An arginine in a surface loop marks this site on the lipocalin-like domain-containing protein from Xenorhabdus. In the starting design, a 64-residue helical minibinder, it hydrogen-bonds to the backbone near the end of the first helix, beside a patch of nonpolar target side chains. Nothing here was measured: all structures and outcomes are computed predictions.

Target sequence: MKKRLTVGVLALSFCGYGLAGTNIKNDIIGIWAMTPLETGRANVVEFKENNVTYLYPFTCLRNGKKVISGTYYNGVTYDNEMERSTYSISNDVISITFNGEKKPYILLRFKGVEKQRGKTILKLSEVYGPIIGSTKTEFSYTKTDKIQPLCAQFFDN

Starting binder: MLSKKLRRRLRQLIVVIHFLSGKGFEVKSESVIDKLDEIISEEELESMSDEELASSLIEVMDSM

Predicted starting complex, target first:
């Protein structure tokens, strides 16, 4: 729920539900690898301090124990400027926009960050994407130091 | 021949298709865009929404 505020002053910096988005930014900074889905979908996402985000699509295939990535997943390689994505946070929704575009392509809902057995777990749901209507599926992401999908655990089941 | 801006928009949509669906990795993205260009005129593509373009890209991917 958004906090209603009076016009245009530092009053917008007061505590309340409207400031939850600011706290969320600190919680999501880093590189996050999705727990692979049964389909093998195993994306990695990076949120940076400067509001830059990189989306790294990966799919794990058991046949041959292969990791497949899109040819565009390295945003630095594709787009000197136009394919870079930025994010903004309003309440518990993370809006992701490609550089040079006005409409977000992806809306993610922050569900929380938890520590589990020495790992940091980010929980997100997909609220809206321009291509696939939201099913509000919840995903778990493990904090990592590498752009590397968790396909090994997918292969071992 | 597609403008640079439109081709870039299509590349971005392919990234979103890969990310949200986990599909389309088996075909080269530039080949998908080239095939789409054969089927739909640039003028028509420029008038299409992101949702319409994404649907068309998926259909082309599935046909290849």

That arginine is the target's Arg41. Every mutation below is in the binder, and each candidate is made from and compared with the baseline, the best design up to that point.

## Candidate 1: Leu13Glu

Leu13Glu ranks about level with the starting design, which remains the baseline. In the first helix, Leu13 rests against the target's Tyr105, whereas glutamate finds no lasting partner. Binder Ser29 also loses its hydrogen bond to target Thr71. Neither contact seems essential.

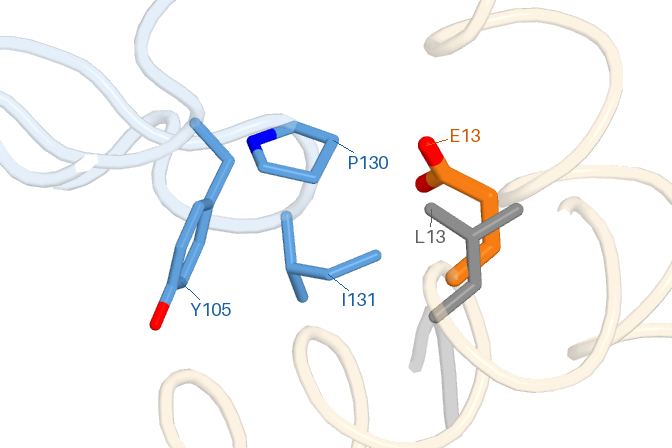
Leu13Glu near target Tyr105, Pro130 and Ile131, with the old side chain gray, the new one orange and target residues blue. Each close-up shows one of several predicted models, with close polar atoms joined by dashes; the description keeps to bonds found in a majority of the models.

## Candidate 2: Gln12His/Phe25Ala

Gln12His/Phe25Ala is a better predicted binder and becomes the baseline. Gln12 hydrogen-bonds to the backbone of target Met82; histidine instead bonds to Glu83 and Glu101, keeps the Phe98 contact and reaches Tyr105. Its polar ring plausibly suits this mix of acidic and aromatic neighbors. In the following loop, alanine gives up Phe25's broad contact with the target, including Pro57, Thr59 and Ile68. Either mutation could account for the gain.

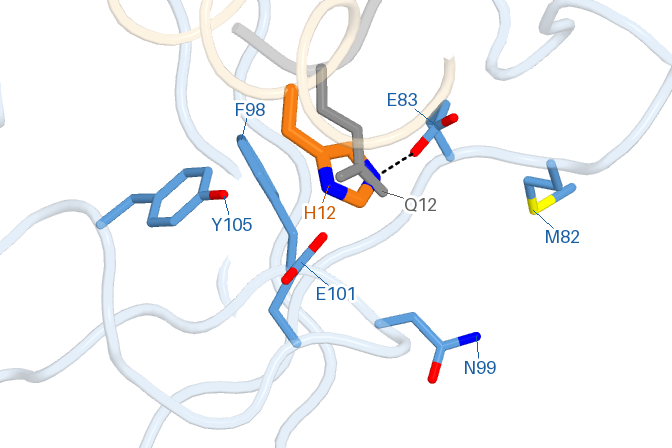
Gln12His with target Met82, Glu83, Phe98, Glu101 and Tyr105.

## Candidate 3: Val15Phe

Val15Phe ranks higher and is carried forward. Valine, in the first helix, touches the target's Tyr72 and Phe98. Phenylalanine leaves Tyr72 but spans Leu55, Pro57, Phe98 and Tyr105, probably filling nonpolar space that valine cannot. Binder Phe19 also gains contact with target Val45 and Tyr56, and binder Arg8 forms a salt bridge with Glu101.

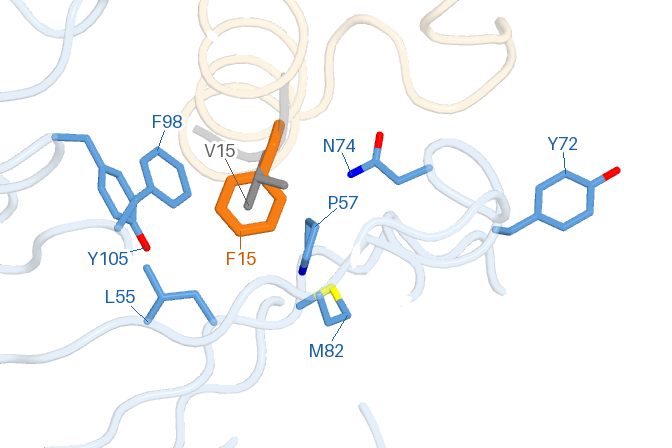
Val15Phe among target Leu55, Pro57, Tyr72, Phe98 and Tyr105.

## Candidate 4: Leu20Trp

Leu20Trp is a far poorer predicted binder. Near the end of the first helix, Leu20 nestles among target Ile106, Glu126, Gly129, Ile131 and Ile132. Tryptophan keeps the backbone bond to Arg41 and reaches Tyr128, but loses Ile131 and Ile132. The rigid indole appears to fit this largely aliphatic pocket badly.

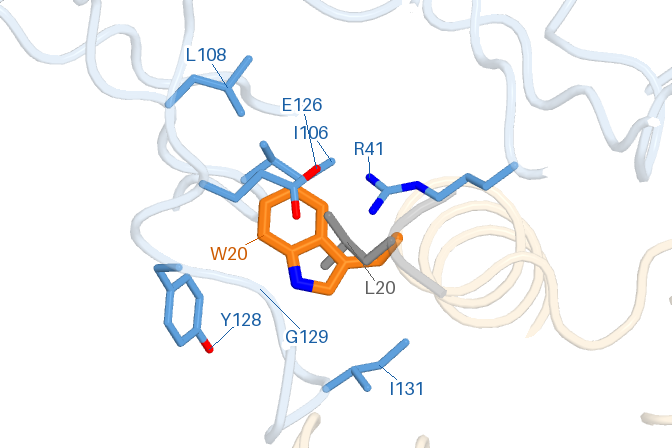
Leu20Trp with target Arg41, Ile106, Glu126, Tyr128 and Ile131.

## Candidate 5: Leu20His/Ala25Gln

Leu20His/Ala25Gln underperforms in silico. Histidine hydrogen-bonds to target Glu126 but loses leucine's contacts with Gly129 and Ile131. In the binder loop, glutamine adds bonds to target Thr59 and the Pro57 backbone, where alanine makes only glancing contact. New hydrogen bonds may not repay lost nonpolar packing, though the two effects cannot be separated.

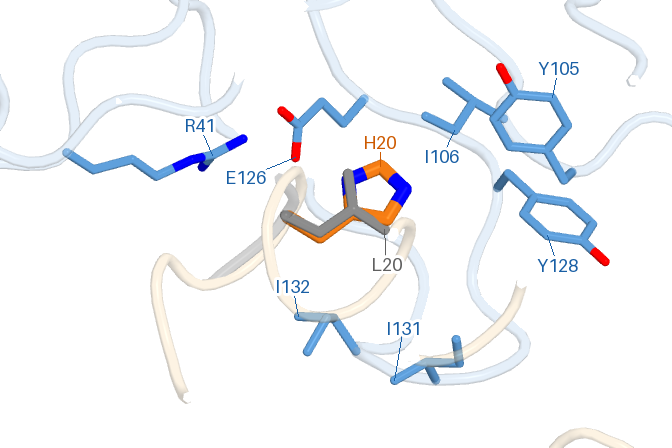
Leu20His with target Arg41, Ile106, Glu126, Ile131 and Ile132.

## Candidate 6: Phe19Trp/Gly22Gln

Phe19Trp/Gly22Gln ranks lower. Tryptophan retains most of Phe19's surroundings on the target, exchanging Val45 for Val44. Glutamine, just past the helix, hydrogen-bonds to target Thr39, which glycine does not reach. However, binder Leu13 and Val16 part from target Pro130, and Leu20 from Ile131, suggesting that added bulk at one or both positions unseats the helix.

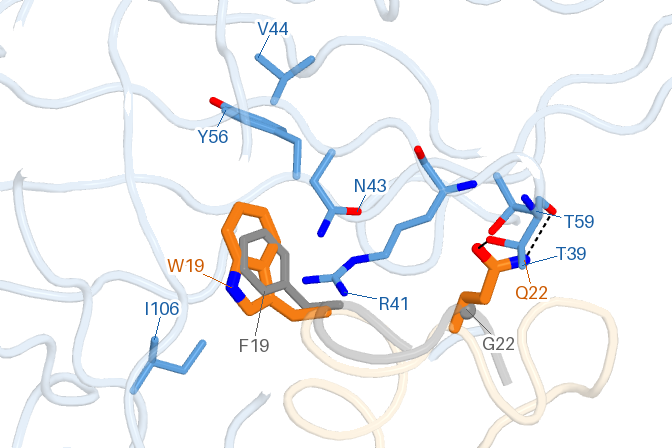
Phe19Trp/Gly22Gln with target Thr39, Arg41, Asn43, Val44 and Thr59.

## Candidate 7: Leu20Ile/Glu26Asn

The Leu20Ile/Glu26Asn pair is a poorer predicted binder. Isoleucine keeps target Ile106 and Ile131 but misses Glu126, Gly129 and Ile132, while asparagine loosens the loop's contact with target Ile68. Either may matter, but isoleucine's reduced reach suggests that the pocket is sensitive to shape as well as hydrophobicity.

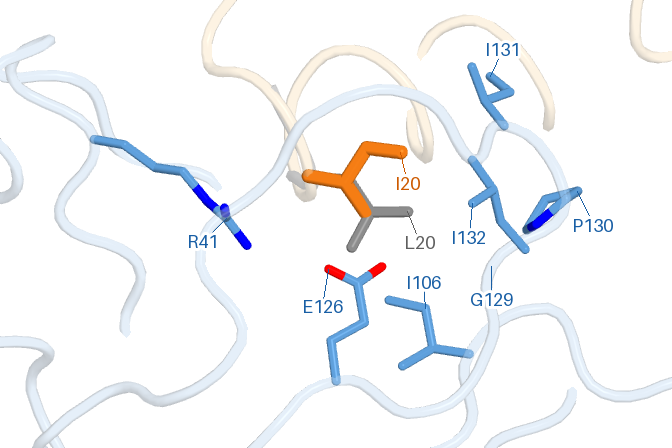
Leu20Ile with target Ile106, Glu126, Gly129, Ile131 and Ile132.

## Candidate 8: Ile17Val/Val27Lys

With Ile17Val/Val27Lys, the design ranks lower. The shorter valine still touches target Ile131 from the first helix, and loop position 27, previously unengaged, gains a backbone hydrogen bond to target Tyr72. Binder Phe19 loses Tyr56, but the contacts offer no clear explanation.

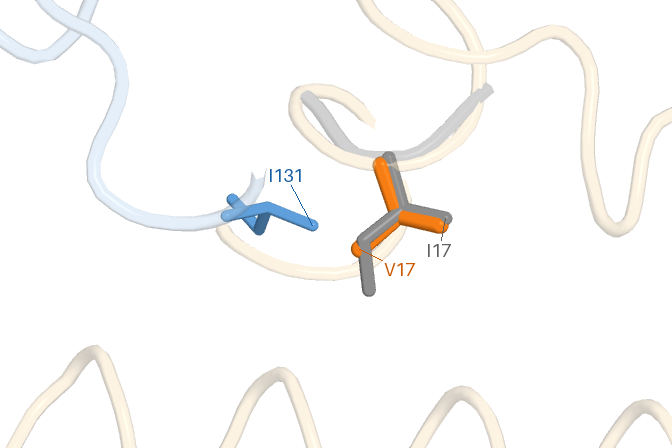
Ile17Val beside target Ile131.

## Candidate 9: Val16Tyr

Val16Tyr underperforms by a wide margin in silico. Valine sits on the first helix against target Phe98, Tyr105 and Pro130. Tyrosine leaves Phe98 for Ile106 and Ile131, and the binder shifts, separating its Phe15 from Tyr105 and its Arg8 from Glu101. There is probably too little room here for a large ring.

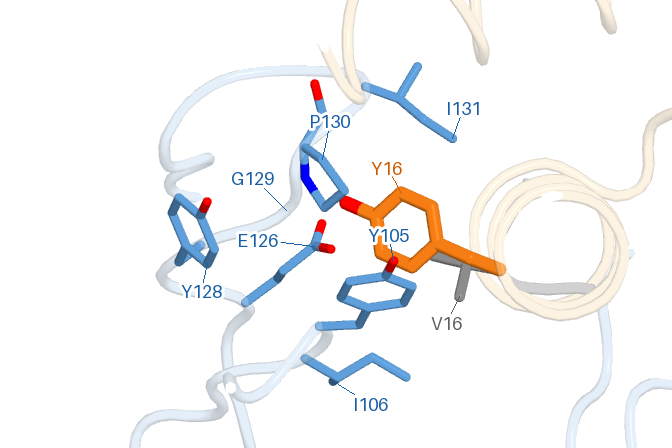
Val16Tyr with target Tyr105, Ile106, Pro130 and Ile131.

## Candidate 10: Ile58Phe

Ile58Phe ranks below the baseline. From the fourth helix, phenylalanine presses on target Ile131, which isoleucine only brushes. Meanwhile binder Leu20 loses Gly129 and Phe19 loses Tyr56, so the extra contact may come at the expense of the first helix's fit.

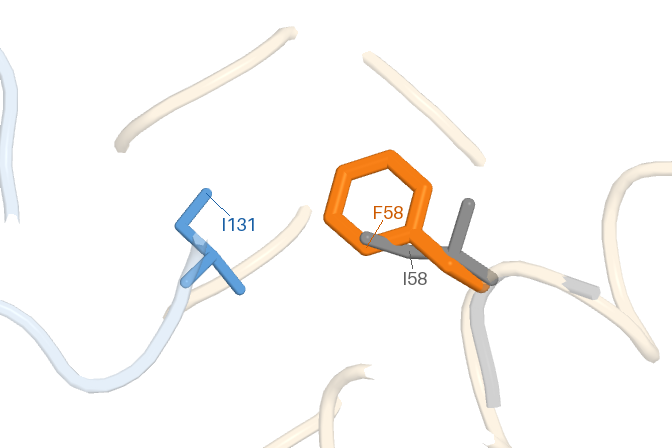
Ile58Phe beside target Ile131.

## Candidate 11: Arg8Lys/Leu13Ile

Arg8Lys/Leu13Ile is a poorer predicted binder. Early in the first helix, lysine fails to keep arginine's salt bridges with target Glu83 and Glu101. The binder shifts, and positions 13 and 16 move from target Pro130 to Ile131. This displacement may be the cost, but it cannot be assigned to either mutation alone.

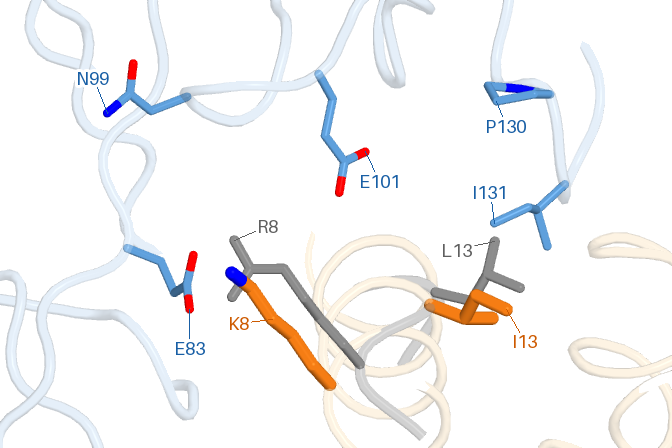
Arg8Lys/Leu13Ile with target Glu83, Glu101, Pro130 and Ile131.

## Candidate 12: Phe19Asp

Phe19Asp ranks far lower, and no reliable binding arrangement emerges. Phe19 lays its ring among target Val45, Leu55, Pro57 and Ile106 while its backbone bonds to Arg41 and Asn43. Aspartate would leave that nonpolar space underfilled and bury a charge, probably removing a central anchor.

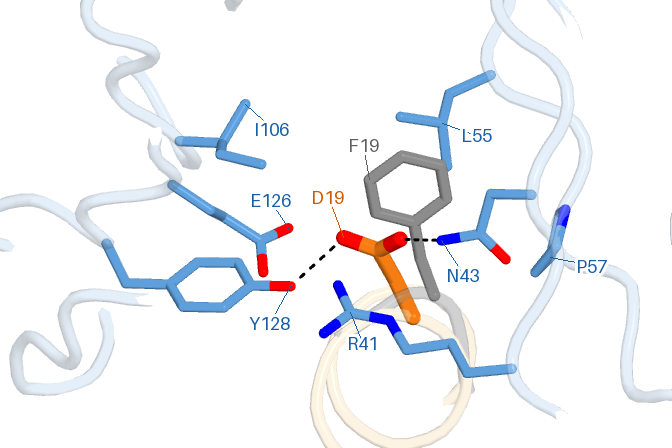
Phe19Asp with target Arg41, Asn43, Leu55, Pro57 and Ile106.

## Candidate 13: Leu20Glu/Val27Lys

In silico, Leu20Glu/Val27Lys underperforms severely, and the binder cannot be placed with confidence. Glutamate would put a negative charge among the target's isoleucines and beside its Glu126. That is the likelier cause, since Val27 has no regular target partner and lysine there was compatible with a defined complex in candidate 8.

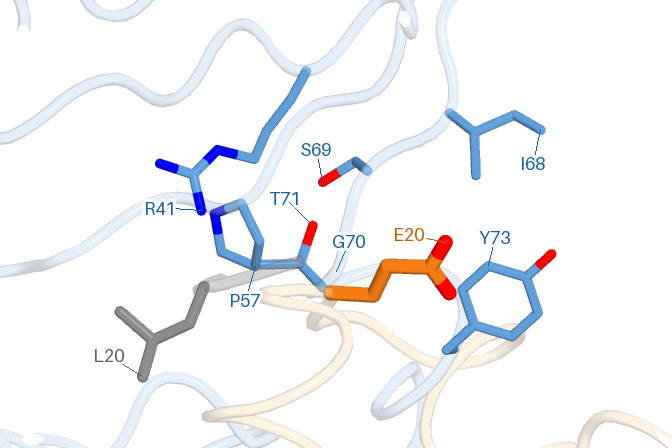
The Leu20Glu variant laid onto the earlier design's pose, with target Arg41, Pro57, Ile68 and Tyr73.

## Candidate 14: Gly24Ala/Asp50Ser

Gly24Ala/Asp50Ser ranks lower. Loop position 24, previously free of the target, gains a backbone bond to its Tyr73. In the fourth helix, serine trades aspartate's faint contacts with target Lys103 and Pro130 for one with Ile131. Binder Leu13 and Val16 lose Pro130 and Phe15 loses Tyr105, which may outweigh the new bond.

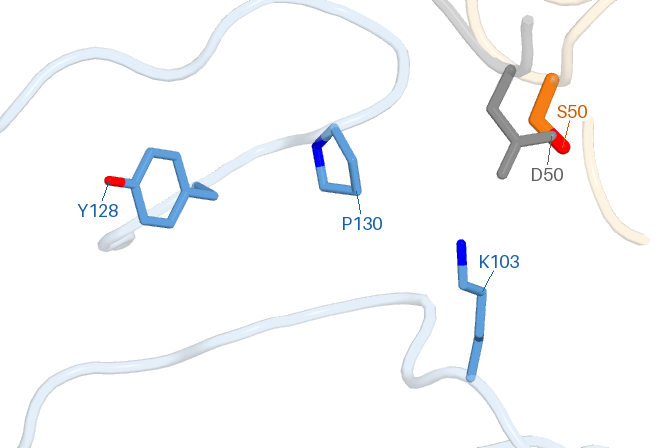
Asp50Ser near target Lys103, Tyr128 and Pro130.

## Candidate 15: Leu13Met

Leu13Met is a poorer predicted binder. Methionine does not maintain leucine's contact with target Pro130, and binder Glu51 loses that proline too. Glutamate was tolerated here in the starting design, where Leu13 lay against Tyr105 instead, so leucine's value may depend on how the helix is seated.

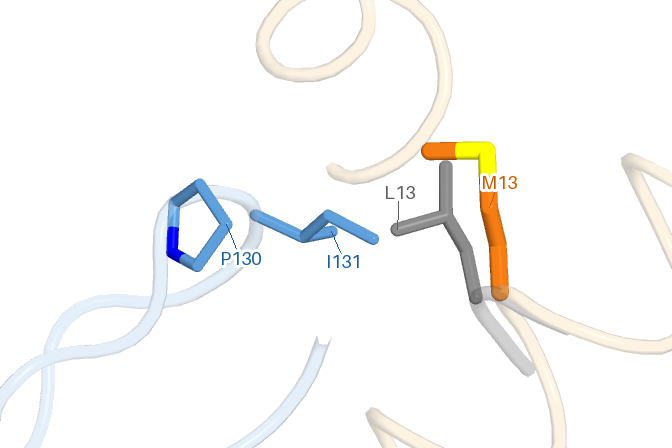
Leu13Met near target Pro130 and Ile131.

## Candidate 16: Leu13Met/Ser21Phe

Leu13Met/Ser21Phe underperforms in silico. Methionine now meets target Ile131 instead of Pro130. At the helix end, phenylalanine reaches target Ile132, where serine only skims Arg41 and Ile131. Binder Val16 loses Pro130 and Leu20 loses Gly129. Leu13Met ranks lower on its own, and the added ring does not rescue it.

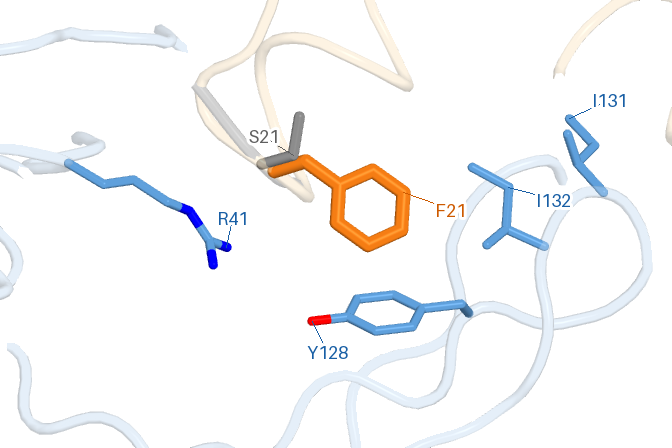
Ser21Phe with target Arg41, Tyr128, Ile131 and Ile132.

## Candidate 17: Arg8Lys/Gly24Pro

Arg8Lys/Gly24Pro outperforms the baseline in silico and replaces it. Lysine gives up the salt bridges to target Glu83 and Glu101, only grazing Met82 and Glu101. Proline lies against target Thr59 and Ile68, where glycine had no steady contact, and binder Gly22 gains a backbone bond to Thr59. Proline may stiffen the loop in a useful shape, although neither mutation is tested alone.

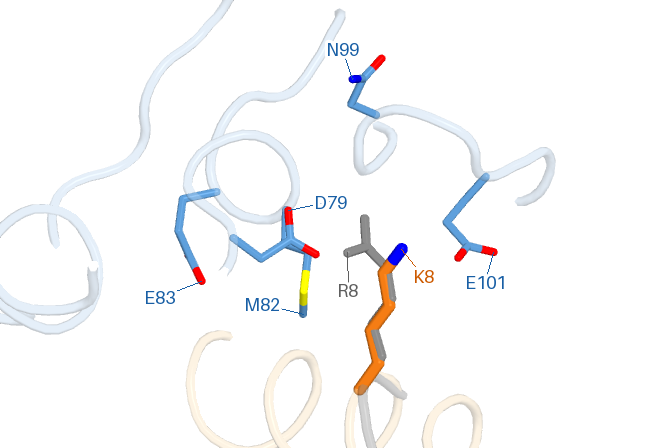
Arg8Lys near target Met82, Glu83 and Glu101.

## What this target wants

Candidate 17 is the best design overall, ranking far above the start with a confidently predicted interface. It carries Arg8Lys/Gln12His/Val15Phe/Gly24Pro/Phe25Ala.

Final binder: MLSKKLRKRLRHLIFVIHFLSGKPAEVKSESVIDKLDEIISEEELESMSDEELASSLIEVMDSM

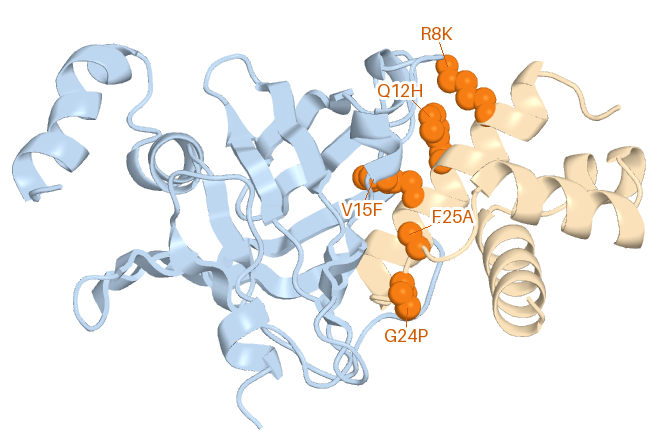
The whole final complex, with the target pale blue, the binder pale orange and the side chains that differ from the start as orange spheres.

The predictions favor a closely fitted nonpolar face on the binder's first helix. Position 15 suits phenylalanine, reaching target Leu55, Pro57, Phe98 and Tyr105, while position 16 suits a compact valine. Phe19 and Leu20 appear to anchor the interface, filling the space around target Ile106 while their backbone bonds to Arg41.

Around this core, the favored design has His12 against target Met82 and Phe98, Leu13 against Pro130, and a loop with Gly22 and Pro24 meeting Thr59. The evidence for His12 and the loop residues comes from paired mutations. Salt bridges from position 8 appear dispensable.

The predictions disfavor acidic residues at 19 or 20 and large rings at 16, 20 or 58. Added hydrogen bonds or peripheral contacts are not expected to improve binding when they loosen the first helix's packing.